Mutating a nanobody against a Mycobacteriaceae ACT domain-containing protein

The target was an ACT domain-containing protein from Mycobacteriaceae: MERCEPHALTVEFDSSDHTQTLLRFAADLHRRRITITALSFTVPATERVRIDAEFIATGRQALTAQRTLQGRIGVLRTALRVPV

The starting nanobody, numbered sequentially along its chain, was: EVQLVESGGGLVQPGGSLTLSCAASGFTYSNYLSAWYRQAPGKKRELVAGITDNGDTYYDDSVKGRFTISRDNAKNSVYLQMNSLRAEDTAVYYCARLDFRPGLTAKFVWGQGTLVTVSS

All structures and all gains, losses and ties described here were computed, not measured.

1. Gly103Gln, in the nanobody's CDR3 loop, was predicted to be tolerated. Glycine had formed a backbone hydrogen bond with target Val43, whereas glutamine made no consistent contact. Other CDR3 residues both gained and lost packing, which may have evened things out. The starting design remained the parent, the best design so far and the basis for the next mutant.

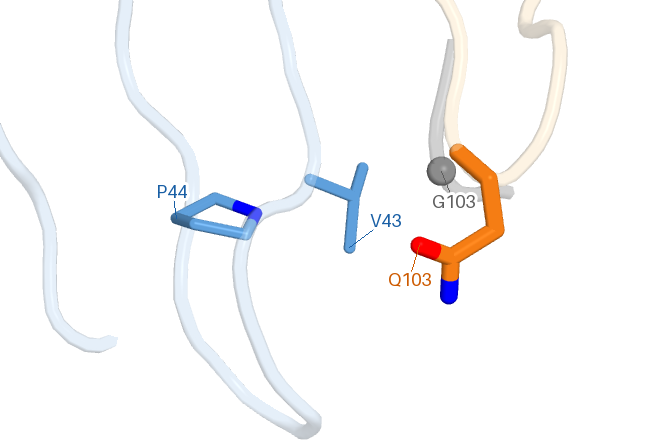
Gly103Gln beside target Val43 and Pro44, with the old side chain in gray, the new one in orange and target residues in blue. Here and below, any dashes link polar atoms that lie close in one sampled model; a bond that most other predictions lack is treated as absent in the text.

2. Gly50Leu, in CDR2, was predicted to improve binding. Glycine, which has no side chain, had only grazed target Leu23, but leucine rested against both Leu23 and Ala26. It probably filled a gap over this nonpolar patch of helix, although several contacts elsewhere also shifted. This mutant became the parent.

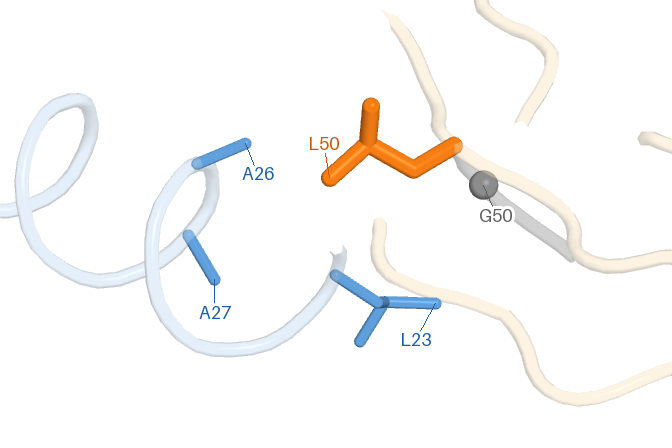
Gly50Leu with target Leu23, Ala26 and Ala27.

3. With Leu50Thr, predicted binding was weaker. Threonine lost target Ala26 and scarcely reached Leu23, while nanobody Phe100 came away from target Leu22. The shorter, more polar side chain apparently could not fill the space, and Leu50 stayed.

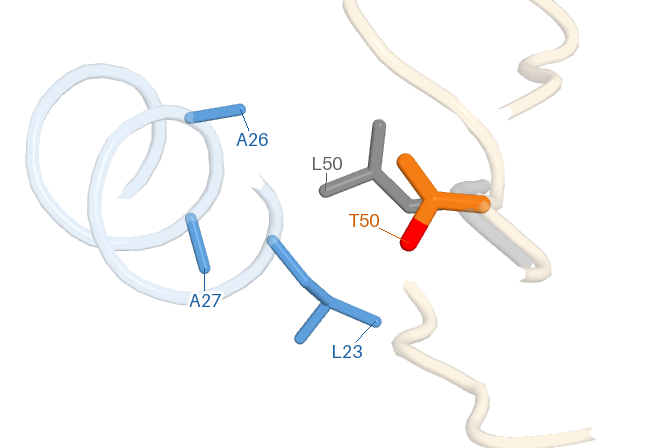
Leu50Thr with target Leu23, Ala26 and Ala27.

4. Thr57Ile, in CDR2, left predicted binding about the same and was not kept. Either side chain only brushed target Leu23, though nanobody Leu50 gained contact with target Ala27. Extra hydrophobic surface probably offered little at such a peripheral position.

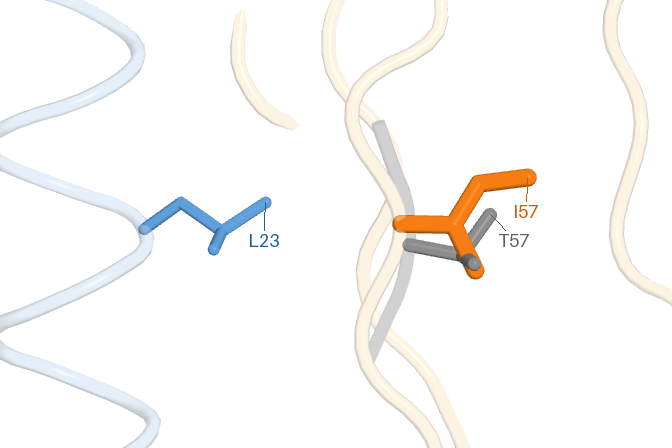
Thr57Ile near target Leu23.

5. Leu33Tyr, in CDR1, was predicted to impair binding. Leucine had nestled against target Leu22 and Leu23. Tyrosine traded Leu23 for Thr19 and hydrogen-bonded to the target backbone at His18 and Thr19. Meanwhile, nanobody Leu50 lost target Ala26, and nanobody Leu98 lost target Leu22 and Leu39. The new hydrogen bonds seemingly did not repay the disturbed nonpolar packing.

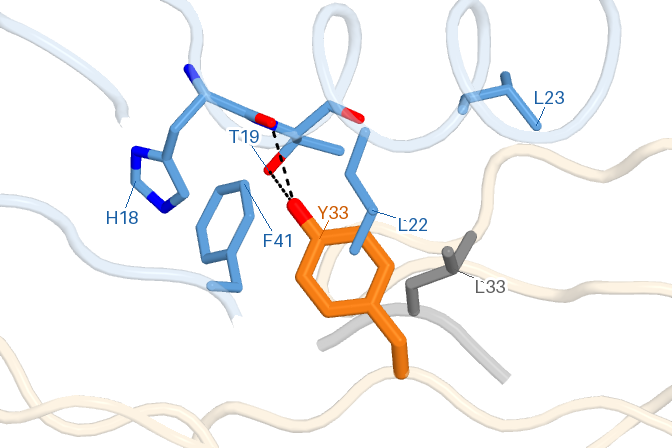
Leu33Tyr among target His18, Thr19, Leu22, Leu23 and Phe41.

6. Tyr58Lys, in CDR2, was predicted to be severely damaging. The tyrosine had lain along target Ala27, His30 and Arg31. The mutant could not be placed reliably on the target, so its contacts were unknown. Losing a broad aromatic surface and bringing a positive charge near target Arg31 were both plausible costs.

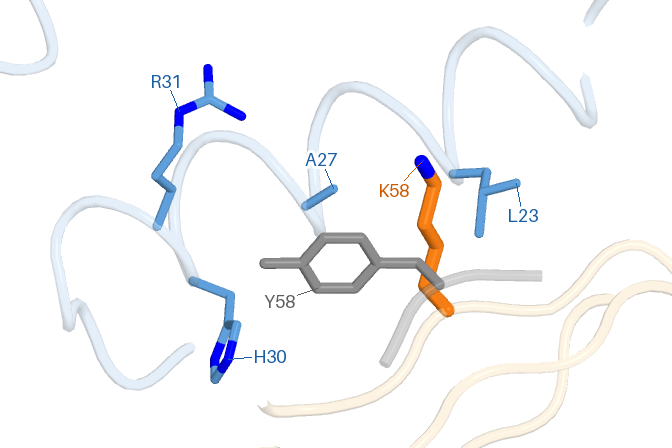
Tyr58Lys with target Leu23, Ala27, His30 and Arg31.

7. Predicted binding was far weaker with Leu33Asp. No dependable model of the complex emerged, but the parent suggested a reason. This position faced target Leu22 and Leu23, which could offer a charged carboxylate nothing in return for the water it would have to shed.

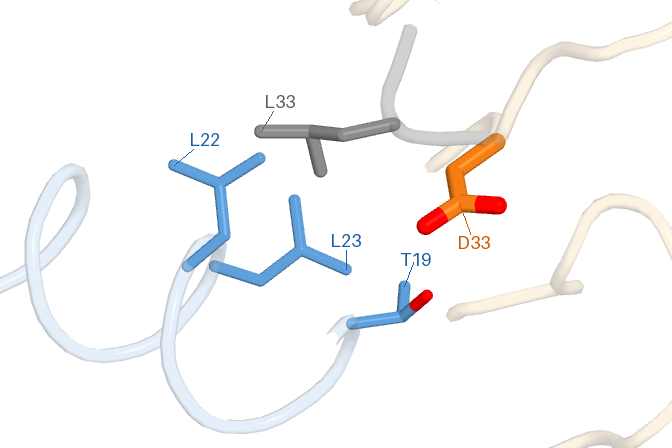
Leu33Asp with target Thr19, Leu22 and Leu23.

8. Leu33Thr was far inferior to the parent by the score, and its binding geometry was also uncertain. Threonine is uncharged, so charge alone could not account for this position's sensitivity. Leucine's reach and nonpolar character probably both mattered for meeting target Leu22 and Leu23.

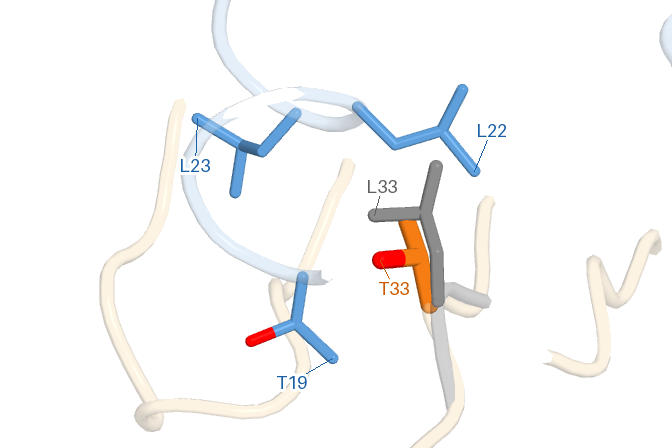
Leu33Thr laid onto the parent's pose, with target Thr19, Leu22 and Leu23.

9. Leu98Phe, in CDR3, was predicted to weaken binding. Leucine had bridged the target's helix at Leu22 and its strand at Leu39, Ser40 and Phe41. Phenylalanine kept all but Ser40, yet nanobody Phe108 and Lys44 lost their hydrogen bonds to the backbone of target Leu39 and Arg33, respectively. Nanobody Leu50 also left target Ala26, suggesting that the larger ring nudged the surfaces out of fit.

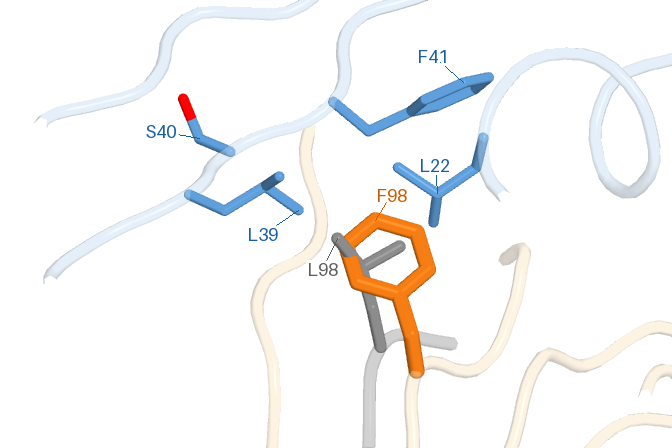
Leu98Phe with target Leu22, Leu39, Ser40 and Phe41.

10. Phe100Thr, also in CDR3, was inferior by the score. The ring had contacted target His18, Thr19, Leu22 and Phe41. Threonine retained Thr19 and Phe41 and made a backbone hydrogen bond to His18, but no longer reached Leu22. Nanobody Leu50 again lost target Ala26. Gains at nanobody Tyr58 and Leu104 apparently could not replace the missing nonpolar contact.

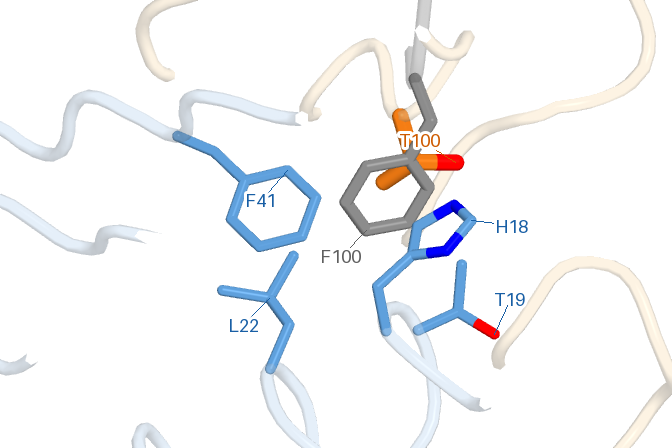
Phe100Thr with target His18, Thr19, Leu22 and Phe41.

11. Leu50Phe was predicted to impair binding greatly. Phenylalanine held on to target Ala26 but not Leu23, and nanobody Arg45, Leu98 and Phe100 lost contacts with target Thr35, Phe41 and His18, respectively. Together with the glycine and threonine results, this suggested a space that leucine filled but a rigid ring overfilled.

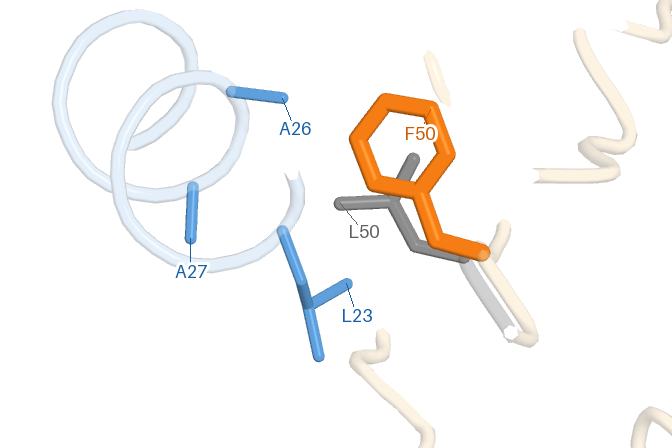
Leu50Phe with target Leu23, Ala26 and Ala27.

12. Thr52Leu, in CDR2, made predicted binding much weaker. Both side chains sat against target Thr19 and Leu23, so the visible losses lay elsewhere: nanobody Leu33, Leu50 and Leu98 parted from target Leu23, Ala26 and Phe41, respectively. The longer side chain may have propped the target away from these leucines.

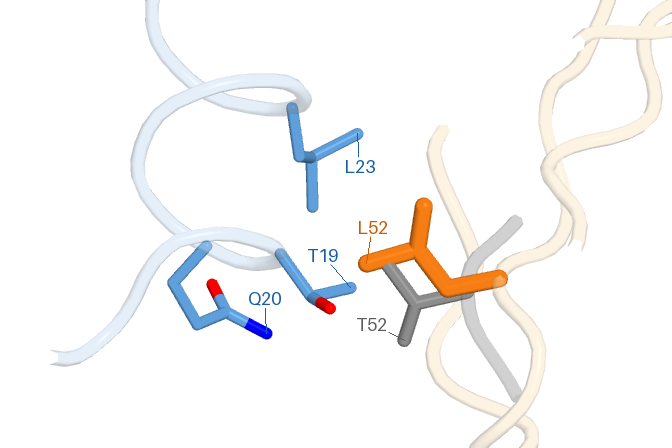
Thr52Leu with target Thr19, Gln20 and Leu23.

13. Phe108Met, in CDR3, was predicted to be advantageous. Methionine preserved both the packing and the backbone hydrogen bond with target Leu39, and nanobody Leu104 gained a backbone hydrogen bond with target Val43. A flexible side chain may have let the loop settle more comfortably along the target strand. The mutation joined Gly50Leu in the new parent.

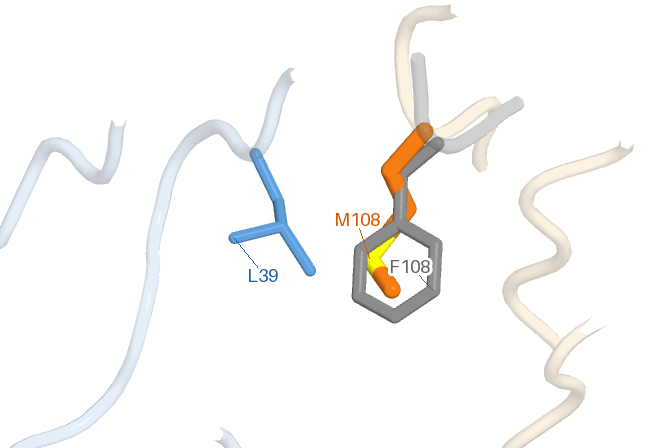
Phe108Met beside target Leu39.

14. Pro102Val, in CDR3, was predicted to strengthen binding and was carried forward. Valine leaned on target Val43 just as proline had, and the bond from nanobody Leu104 to that residue disappeared, so the contacts did not explain the gain. Release from proline's backbone constraint was one possibility.

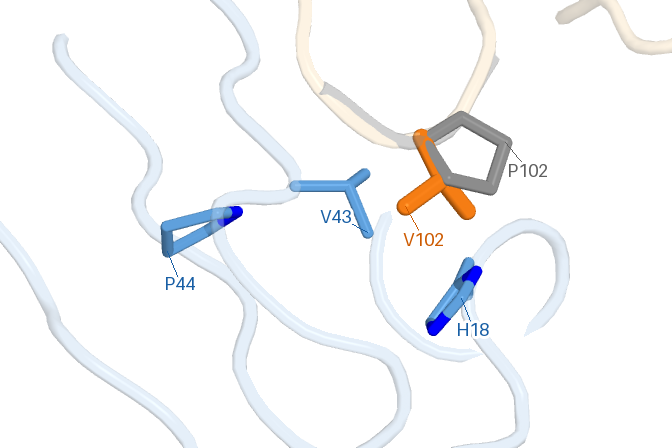
Pro102Val with target His18, Val43 and Pro44.

15. Leu104Gln, in CDR3, was predicted to be neutral. Both residues merely skimmed target Phe41, Thr42 and Val43, which probably explained why a polar side chain served as well as a nonpolar one. The parent kept its leucine.

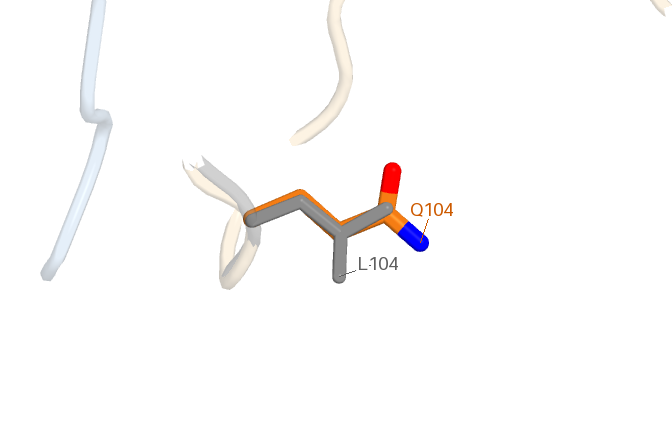
Leu104Gln, with no target residue close enough to be drawn.

16. Val102Ile was about level with the parent by the score. Isoleucine maintained the contact with target Val43 and also reached His18, but that extra touch brought no clear benefit. Valine was retained.

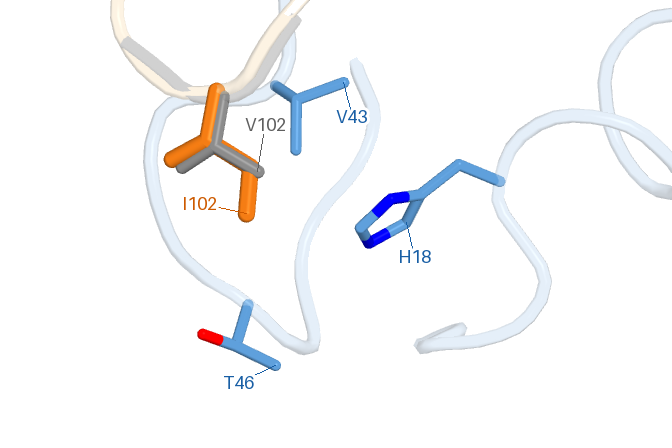
Val102Ile with target His18, Val43 and Thr46.

17. Leu33Tyr, now made in the parent carrying Met108 and Val102, was predicted to be highly damaging. Tyrosine met target Leu22 and Ala26 instead of Leu22 and Leu23, without the hydrogen bonds seen in mutant 5. Nanobody Leu50 lost target Ala26, and nanobody Phe100 lost target Leu22. The ring again appeared to crowd its neighbours, and the mutation was dropped.

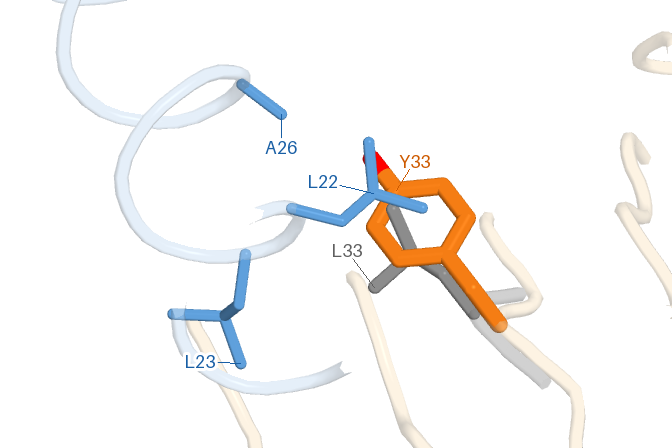
Leu33Tyr with target Leu22, Leu23 and Ala26.

The best design was mutant 14, which combined Gly50Leu, Pro102Val and Phe108Met. Its complex was modelled with confidence, and its predicted binding was far stronger than that of the starting nanobody.

Its sequence was: EVQLVESGGGLVQPGGSLTLSCAASGFTYSNYLSAWYRQAPGKKRELVALITDNGDTYYDDSVKGRFTISRDNAKNSVYLQMNSLRAEDTAVYYCARLDFRVGLTAKMVWGQGTLVTVSS

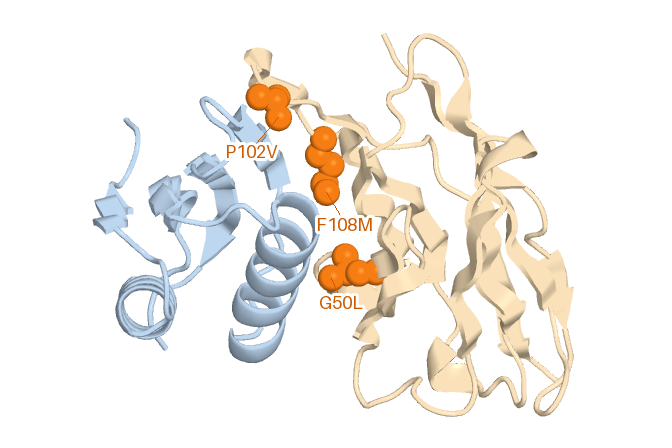
The whole final complex, with the target in pale blue, the nanobody in pale orange and the side chains that differ from the start as orange spheres.

Against this target, the predictions favored closely fitted nonpolar side chains over the helix bearing Leu22, Leu23 and Ala26. Leucine was the best residue tried at nanobody positions 33, 50 and 98. Around them, the predictions preferred a compact threonine at 52 and aromatic rings at 58 and 100, the first facing target Ala27 and His30, the second reaching from the helix to target Phe41.

Along the target strand, the favored design paired the backbone of nanobody Gly103, Ala106 and Met108 with target Val43, Phe41 and Leu39, respectively, although the bond at 103 appeared dispensable. Methionine was preferred to phenylalanine at 108, and valine to proline at 102, where isoleucine did about as well. Nanobody positions 57 and 104 tolerated the changes tried.

The predictions argued against aromatic bulk at nanobody positions 33, 50 and 98, leucine at 52, lysine at 58, and short polar or charged residues at 33, 50 and 100. Added hydrophobic bulk was favored where there seemed to be a gap to fill, and disfavored where it cost neighbouring residues their packing on the helix.